The target was a DinB superfamily protein from Chitinophaga, of which the sequence shown may be a single domain: MSAAIKIIRRSREQLVELIDRTSVNQLNKIPQGFRNNIIWNIGHLLVALEGITYRRAGLPLNVDPVLVTRYGKGSIPAGDTDENEIAEIKSLLVSSIDCIEVCYMREGFANYTPWTTSQGFELPDIDAALAFGAYHEGLHSNCIDTLLKFIQ

The starting binder was a nanobody, numbered sequentially along the chain shown: QVQLQESGGGLVQAGGSLRLSCAASGNTFGAYREGWYRQAPGKEREFVAGILYFGITFYADSVKGRFTISRDNAKNTVYLQMNSLKPEDTAVYYCAVIVEISPSRGETKRYWGQGTQVTVSS

Predicted structure:
């Protein structure tokens, strides 16, 4: 089993716990000087991983197109994420990793299209993509930790 | 162009069970994610349950352990088995399906059914 998938899954479990202990208002707060909020970072992790795995392998994403628009690369919060959307995101955090794991084990990412991220990371195959995914979880987890310090 | 038809709603006493069906017809080629949503009077539509790739299921916290979503691919039908029903489950239940419209670009579209009423009395 890929160590990257295990790391991502543990990160997602921690995000589920965070949602459970953080109010809707706190999840949506954009502190002065920030461009986004906690829930945006969580939603972004969900949709971004789908893009760097399924989309690059020519497979459709599991996430609703509305979520891709609201949380995809280059987006910013356009208003509060309501309780129903937060609940949907929460329900997908770990189950989406279950799907990626099954797809990985079935060699469903065999037609992965190589690409280079805007930061210069070369991702020639699904194993590189998953390793980057684990790194990307860490980037946004740090953003979330920082935001938590400012949402009093 | 997908048409979705829900059935199986009705009146049931608290603690009872119902099984909802959602039959898909039309151009269902590429349909891959199915789900159930519900809308109670005066409330916004909320997510209930869904099926992802490979039959992986996910549920709203409020229905976990009581509701089960399943799919019969031969019949192009998705089911929602609702057990241990409570008055707060009273709502119009809608099925939804996401269809892949461009495999090379990962483009998708969501289709909705017309809904079926579920009423749970105490």

All the structures below, and every gain, loss or tie in binding, are computational estimates; none was measured.

Carrying I56L, the binder was predicted to form a weaker interaction with the target than the incumbent did, the incumbent at this point being the starting design. Residue 56 lay in CDR2, where Ile56 rested against the target's Asp98 and Cys99. Leu56 was modelled against the same two residues, so the contacts did not account for the loss. The swap kept both the size and the greasy character of the side chain and changed only where it branches, which suggests that the shape of the side chain mattered here. Ile56 was retained.

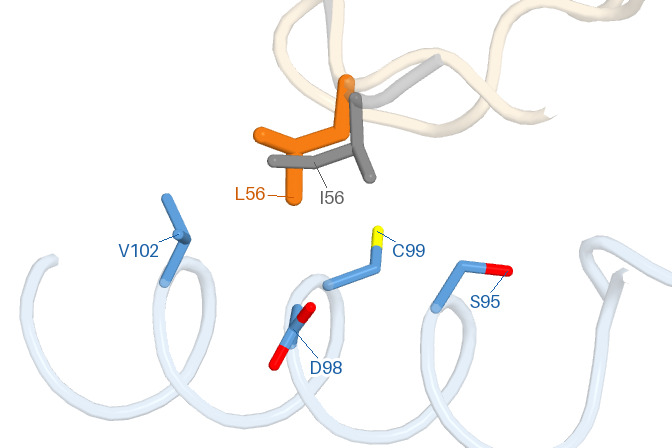
Close-up of the I56L swap, with the old side chain in gray, the new one in orange and the target's Ser95, Asp98, Cys99 and Val102 in blue. Only one of the repeated predictions is pictured each time, with dashes for its possible hydrogen bonds; the discussion ignores those that don't recur across predictions.

Against the target, the Y32N mutant was predicted to perform on a par with the incumbent. Tyr32, in CDR1, had lain against the target's Pro60, and the much smaller Asn32 still touched that proline. Elsewhere, the binder's Glu44 was no longer modelled close to the target's Asp82, a proximity of two negative charges that would be mildly unfavorable. A plausible reading is that the tyrosine ring had contributed little that a small polar side chain could not replace. With no predicted gain, the swap was not adopted, and Tyr32 stayed in the incumbent.

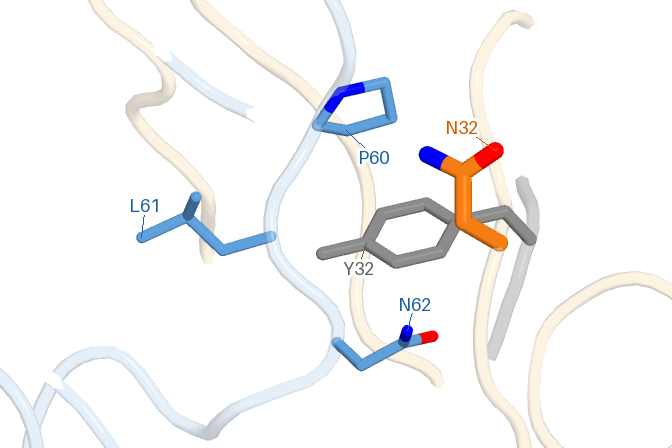
Close-up of the Y32N swap beside the target's Pro60, Leu61 and Asn62.

With Y32D in place, the binder appeared in the predictions to underperform the incumbent by a wide margin. This was the same CDR1 position, and Tyr32 again gave up its contact with the target's Pro60. The model no longer placed the mutant on the target with any confidence, so there were no new contacts to read. Asparagine and aspartate are nearly the same size, yet only the asparagine had been tolerated. The likely culprit was therefore the negative charge, since the neighboring target surface already carried acidic residues such as Asp64 and Glu88. The incumbent was unchanged.

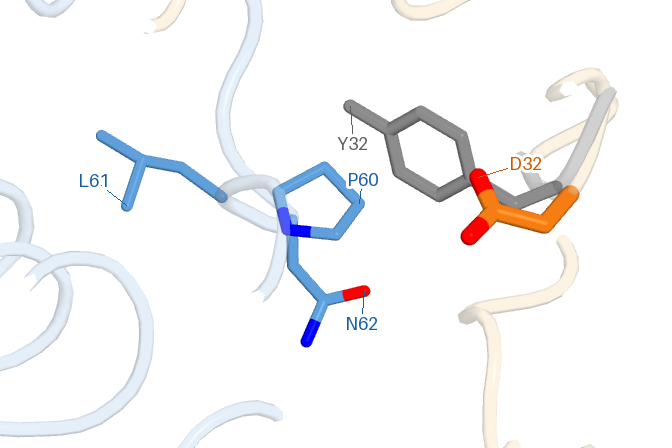
Close-up of the Y32D swap, laid onto the earlier design's pose, with the target's Pro60, Leu61 and Asn62.

Carrying Y32N + L52Y, the binder was predicted to form a stronger interaction with the target than the incumbent did. Leu52, in CDR2, had packed against the target's Asn62, Leu92, Ser95 and Cys99. Tyr52 gave up Leu92 but kept the other three, and its side chain added hydrogen bonds to Ser95 and to the backbone of Ser96. In CDR1, the side chain of Asn32 stayed against Pro60 and now also formed a hydrogen bond to the backbone of the target's Leu61.

The changes spread further. The binder's Tyr37 came to rest on the target's Glu88, and its Phe58 reached Ser95. In exchange, Arg33 lost its hydrogen bond to the backbone of Asn62, while Tyr53 lost its contact with the target's Tyr54 and its hydrogen bond to the backbone of Pro60. Because Y32N alone had only drawn level, the gain probably owed something to Tyr52, whose ring can pack while its hydroxyl bonds to polar groups. L52Y was never tried by itself, however, so the credit belongs to the pair. Both swaps were carried forward, and this mutant became the incumbent.

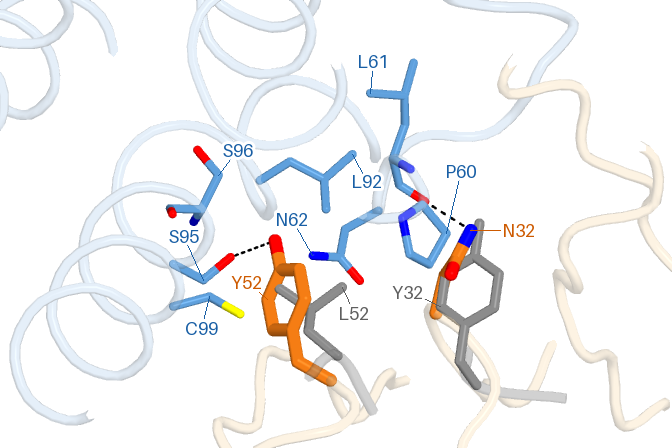
Close-up of the Y32N and L52Y swaps with the target's Pro60, Leu61, Asn62, Leu92, Ser95, Ser96 and Cys99.

Against the target, the Y52W + R110K mutant was predicted to perform far worse than the incumbent. The first swap replaced the newly installed Tyr52, with its packing on the target's Asn62, Ser95 and Cys99 and its two hydrogen bonds. The second was in CDR3, where Arg110 packed on the target's Asp64 and formed salt bridges with both Asp64 and Glu88. No trustworthy placement of the mutant emerged. Tryptophan is bulkier than tyrosine and lacks its hydroxyl, while lysine keeps the positive charge of arginine in a different form. Either change could have done the damage, and this mutant could not separate them. Tyr52 and Arg110 both stayed.

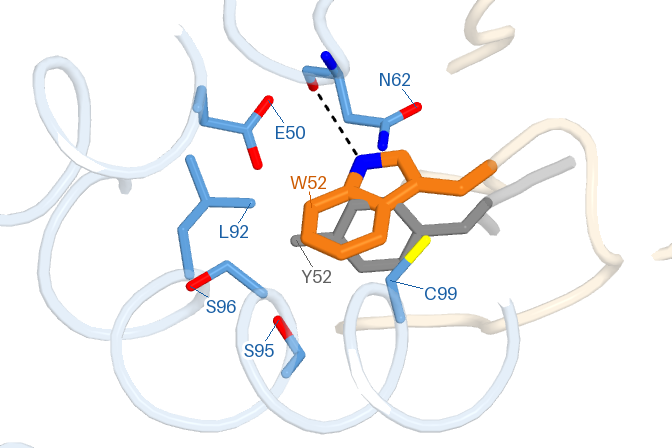
Close-up of the Y52W swap with the target's Glu50, Asn62, Leu92, Ser95, Ser96 and Cys99.

With F54P in place, the binder appeared in the predictions to underperform the incumbent severely. Phe54, in CDR2, packed against the target's Cys99, Val102, Cys103 and Arg106, a largely greasy patch. The mutant had no reliable modelled position on the target. Proline is nonpolar too, but it is much smaller and has no aromatic ring, so it probably could not cover the same surface. Phe54 was kept.

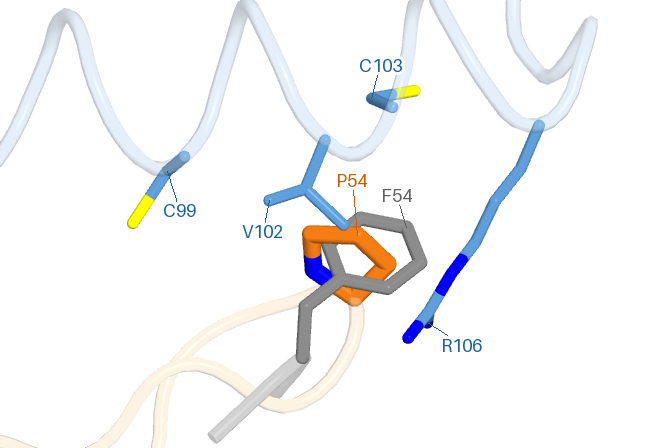
Close-up of the F54P swap with the target's Cys99, Val102, Cys103 and Arg106.

Carrying N32D, the binder was predicted to form a far weaker interaction with the target than the incumbent did. The incumbent's Asn32 touched Pro60 and formed a side-chain hydrogen bond to the backbone of the target's Leu61. With aspartate there, confidence in the binding pose vanished. The swap barely altered the size of the side chain but gave it a negative charge, which was probably what this acidic neighborhood disfavored. Aspartate had now failed at position 32 both from the starting design and from the improved one. Asn32 remained.

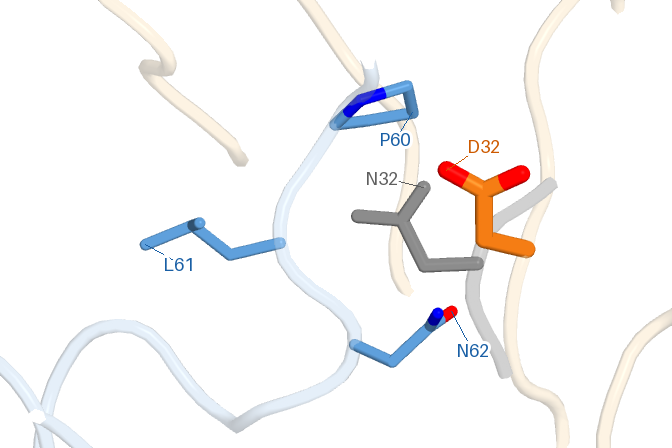
Close-up of the N32D swap with the target's Pro60, Leu61 and Asn62.

Against the target, the I98Y + K109I mutant was predicted to perform far worse than the incumbent. Both residues were in CDR3. Ile98 packed on the target's Asp64, whereas Lys109 sat at the very edge of the interface, just within reach of Pro65. The model lost its confident placement of the binder, so neither new side chain could be assigned a contact. Tyrosine is considerably larger than isoleucine and may not have fitted, but the loss of the lysine's charge cannot be excluded as a cause. Neither swap was kept.

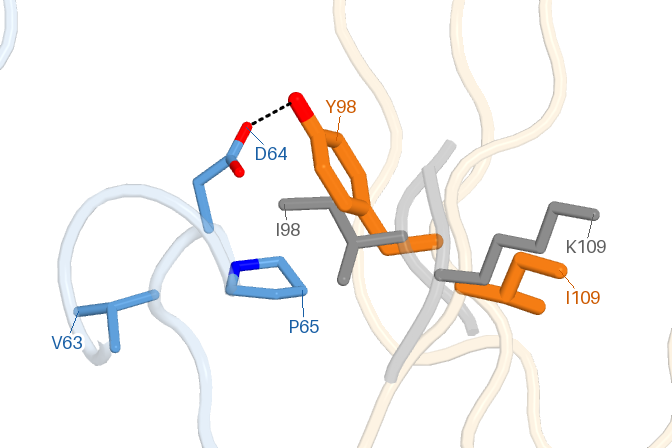
Close-up of the I98Y and K109I swaps with the target's Val63, Asp64 and Pro65.

With F58S + K109M in place, the binder appeared in the predictions to underperform the incumbent by a large margin. Phe58, in CDR2, packed against the target's Ser91, Leu92 and Ser95, while Lys109 again had only its marginal contact with Pro65. The pose could not be modelled with confidence. Serine is small and polar and could hardly replace the packing of a phenylalanine, which made F58S the more natural suspect, although the pair left the question open. The incumbent kept Phe58 and Lys109.

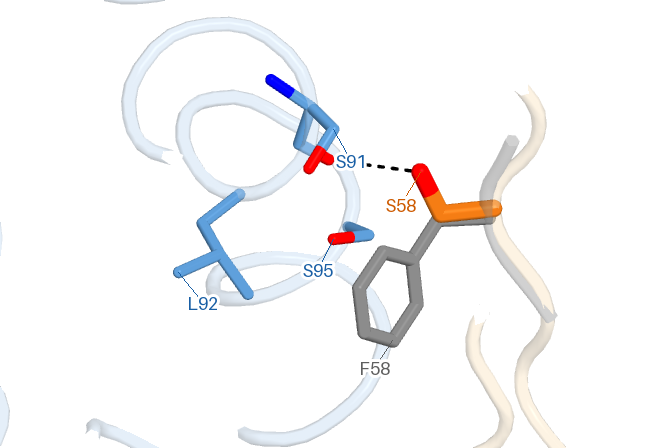
Close-up of the F58S swap with the target's Ser91, Leu92 and Ser95.

Carrying F54D, the binder was predicted to form a far weaker interaction with the target than the incumbent did. This swap returned to the CDR2 phenylalanine that lay against Cys99, Val102, Cys103 and Arg106 of the target. Although aspartate might in principle have paired with the positively charged Arg106, no dependable pose was found in which it did so. A small charged group is probably a poor substitute for an aromatic ring beside Val102 and the two cysteines. Phe54 was retained.

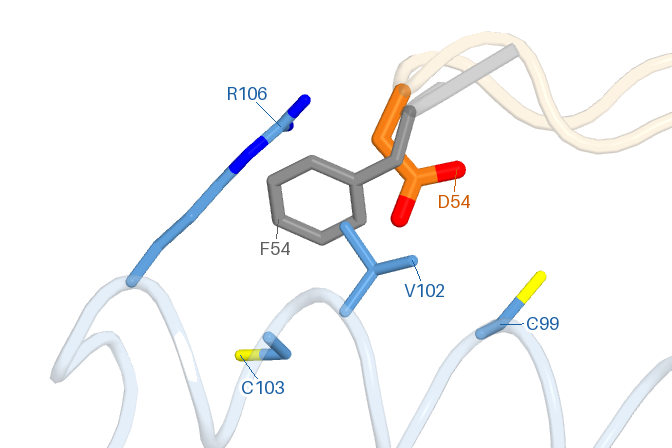
Close-up of the F54D swap with the target's Cys99, Val102, Cys103 and Arg106.

Against the target, the F58T mutant was predicted to perform far worse than the incumbent. Here position 58 was changed alone, removing the phenylalanine that packed on the target's Ser91, Leu92 and Ser95. As with serine, the binder could no longer be placed confidently. Threonine is small and carries a hydroxyl, so it probably offered too little greasy surface to cover Leu92. The result also showed that losing Phe58 was enough by itself to spoil the prediction, with Lys109 untouched. Phe58 stayed.

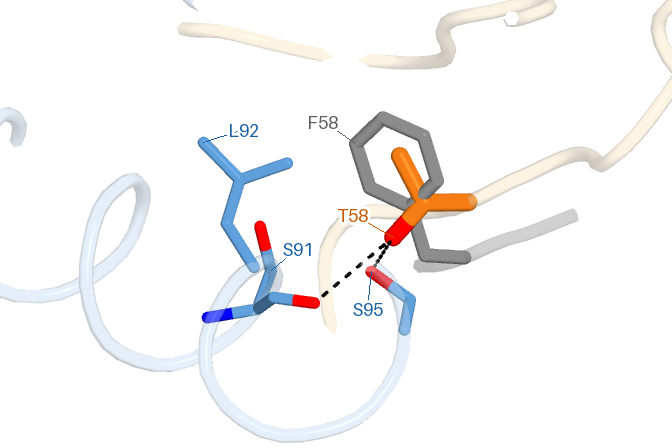
Close-up of the F58T swap with the target's Ser91, Leu92 and Ser95.

With I56L in place, now alongside Asn32 and Tyr52, the binder appeared in the predictions to underperform the incumbent. Ile56 had been modelled against the target's Asp98 alone, whereas Leu56 touched Asp98, Cys99 and Val102. The backbone of the binder's Arg105 also gained a hydrogen bond to the target's Arg55. On contacts alone the mutant should have looked better, so they did not explain the result. The same swap had lost ground in the starting design as well, which strengthened the case for isoleucine over leucine at this position. Ile56 was kept.

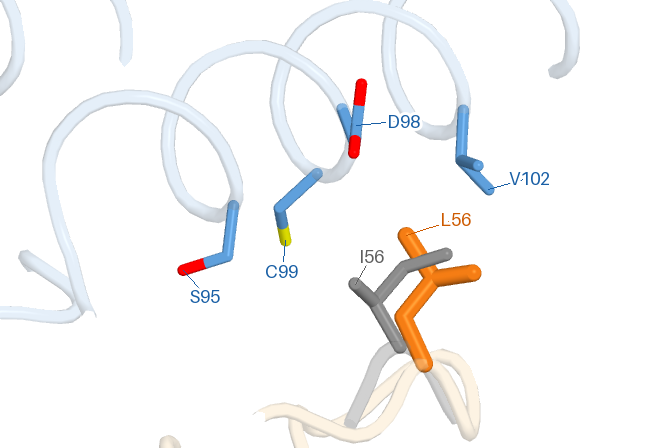
Close-up of the I56L swap in the later design, with the target's Ser95, Asp98, Cys99 and Val102.

Carrying I56T, the binder was predicted to form a far weaker interaction with the target than the incumbent did. Ile56 again gave up its place against Asp98, and no credible pose replaced it. Threonine branches near the backbone much as isoleucine does, but it is smaller and has a polar hydroxyl in place of part of the greasy side chain. The loss of hydrophobic bulk was therefore the likelier cause. The incumbent was unchanged.

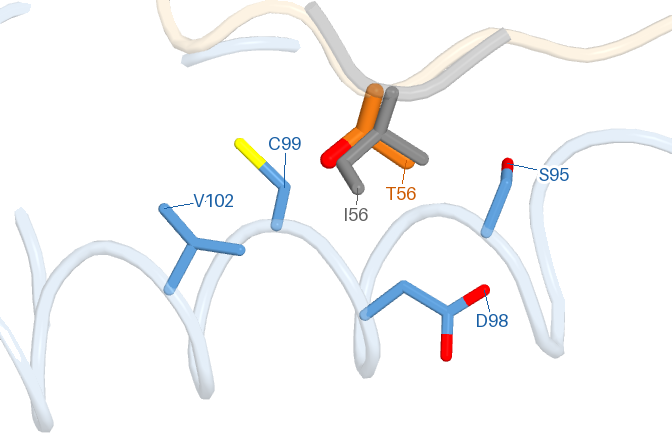
Close-up of the I56T swap with the target's Ser95, Asp98, Cys99 and Val102.

Against the target, the Y52V mutant was predicted to perform far worse than the incumbent. Tyr52 had packed on the target's Asn62, Ser95 and Cys99 while its side chain formed hydrogen bonds to Ser95 and to the backbone of Ser96. The model gave no secure position for the valine mutant. Valine has neither the aromatic ring nor a group able to form a hydrogen bond, so it probably forfeited both kinds of contact. Tyr52 stayed in place.

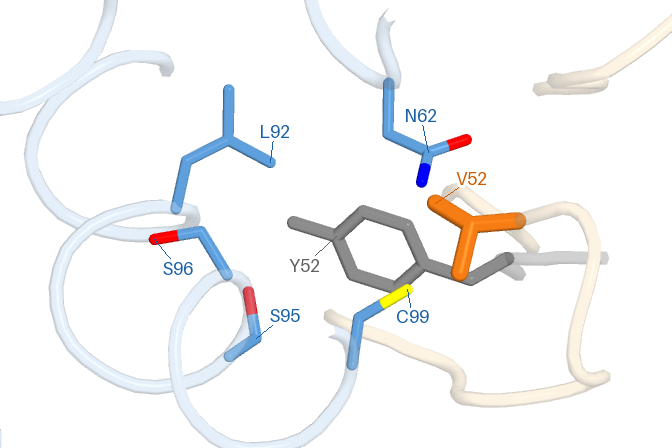
Close-up of the Y52V swap with the target's Asn62, Leu92, Ser95, Ser96 and Cys99.

With R33G + Y59F in place, the binder appeared in the predictions to underperform the incumbent heavily. Arg33, in CDR1, formed a salt bridge with the target's Glu88. Tyr59, in CDR2, was peripheral, with no more than a glancing contact with Ser91. The mutant could not be docked with confidence. Glycine has no side chain with which to answer the charge of Glu88, so R33G was the likelier source of the loss, but the two swaps were not tested apart. Neither was adopted.

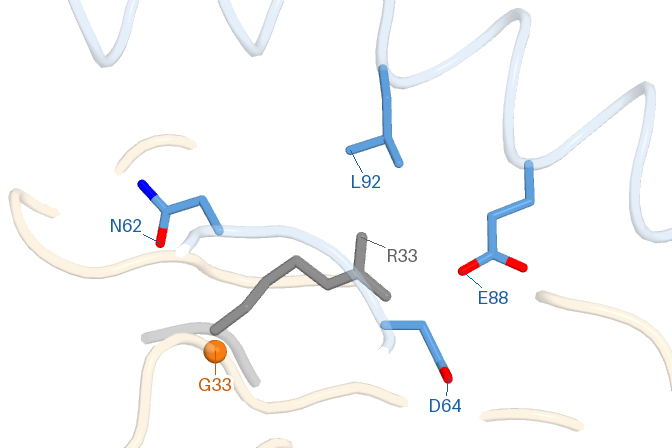
Close-up of the R33G swap with the target's Asn62, Asp64, Glu88 and Leu92.

Carrying Y59W, the binder was predicted to form a weaker interaction with the target than the incumbent did. The drop was clear but did not amount to a collapse, and the pose survived. Tyr59 and Trp59 were modelled with the same marginal contact with the target's Ser91, so the interface offered no explanation. At most, the larger ring gained nothing in a place where the target was hardly within reach. Tyr59 was retained.

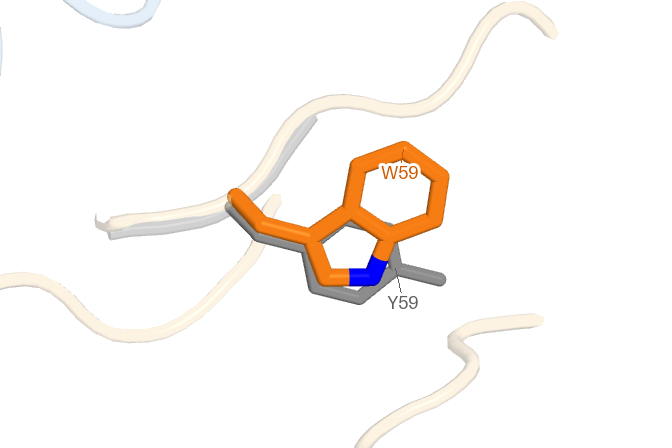
Close-up of the Y59W swap, where no target residue is close enough to be drawn.

Against the target, the I98L mutant was predicted to perform better than the incumbent. Ile98, in CDR3, had packed on the target's Asp64 only, whereas Leu98 packed on both Val63 and Asp64. Two further contacts appeared around it. The side chain of the binder's Arg33 regained its hydrogen bond to the backbone of Asn62, and Gly106 formed a backbone-to-backbone hydrogen bond with the target's Leu61. The added greasy contact between Leu98 and Val63 was a likely contributor. I98L was carried forward, and the incumbent now held Asn32, Tyr52 and Leu98.

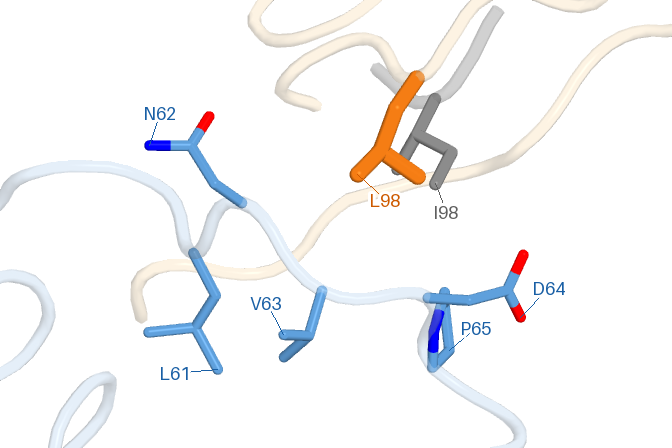
Close-up of the I98L swap with the target's Leu61, Asn62, Val63, Asp64 and Pro65.

With I56W + R110K in place, the binder appeared in the predictions to underperform the incumbent by a wide margin. Ile56 now packed on the target's Asp98 and Val102, and Arg110 still formed salt bridges with Asp64 and Glu88. No convincing pose was obtained for the double mutant. Tryptophan may have been too large for the space that isoleucine filled, but R110K had also been present in the earlier failure with Y52W, and it was never tested alone. Blame could not be assigned, and both original residues stayed.

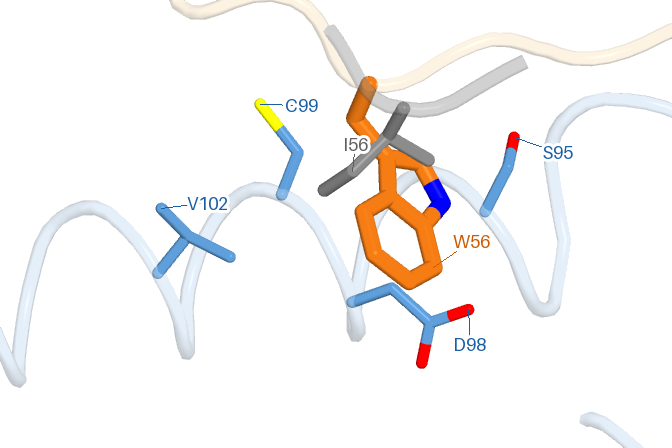
Close-up of the I56W swap with the target's Ser95, Asp98, Cys99 and Val102.

The best design overall was therefore the I98L mutant, which differed from the starting nanobody by Y32N + L52Y + I98L and was predicted to bind far better than it: QVQLQESGGGLVQAGGSLRLSCAASGNTFGANREGWYRQAPGKEREFVAGIYYFGITFYADSVKGRFTISRDNAKNTVYLQMNSLKPEDTAVYYCAVLVEISPSRGETKRYWGQGTQVTVSS

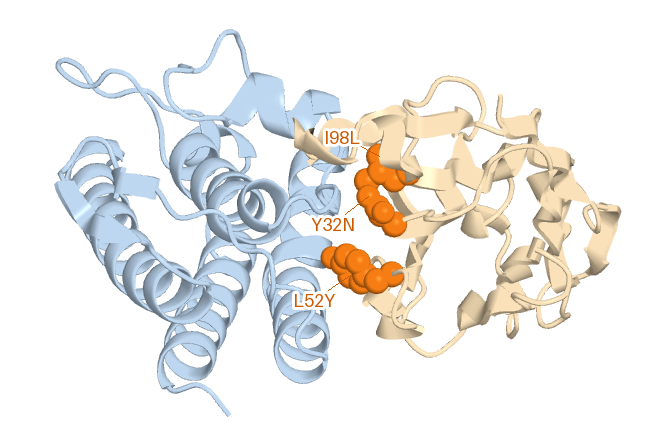
The whole final complex, with the target in pale blue, the binder in pale orange and the side chains that differ from the starting design as orange spheres.

Taken together, the predictions favored a binder that met this target with a greasy, partly aromatic CDR2 flanked by positive charge. Phe54 and Phe58 were the firmest requirements. Phe54 covered Cys99, Val102, Cys103 and Arg106 of the target, and neither proline nor aspartate could replace it. Phe58 covered Ser91, Leu92 and Ser95, and threonine alone was enough to undo the prediction. Between them, position 56 favored isoleucine: leucine was worse in two backgrounds and threonine far worse, while tryptophan failed only in company with R110K. Position 52 favored tyrosine, which could both pack and form hydrogen bonds with Ser95 and Ser96. Valine failed there, and tryptophan failed alongside R110K.

Around this core, position 32 favored a small, neutral, polar side chain near Pro60 and Leu61, and aspartate was to be avoided. Position 98 favored leucine, which reached Val63 as well as Asp64; tyrosine fared badly, though only together with K109I. Arg33 and Arg110 faced the acidic Glu88 and Asp64, and the predictions favored keeping both, with the reservation that each was changed only in combination with another residue. At the margin, Tyr59 was better left alone than enlarged to tryptophan, and the role of Lys109 remained unresolved. The broad cautions were against adding negative charge at position 32 and against trading the CDR2 aromatics for small or polar side chains.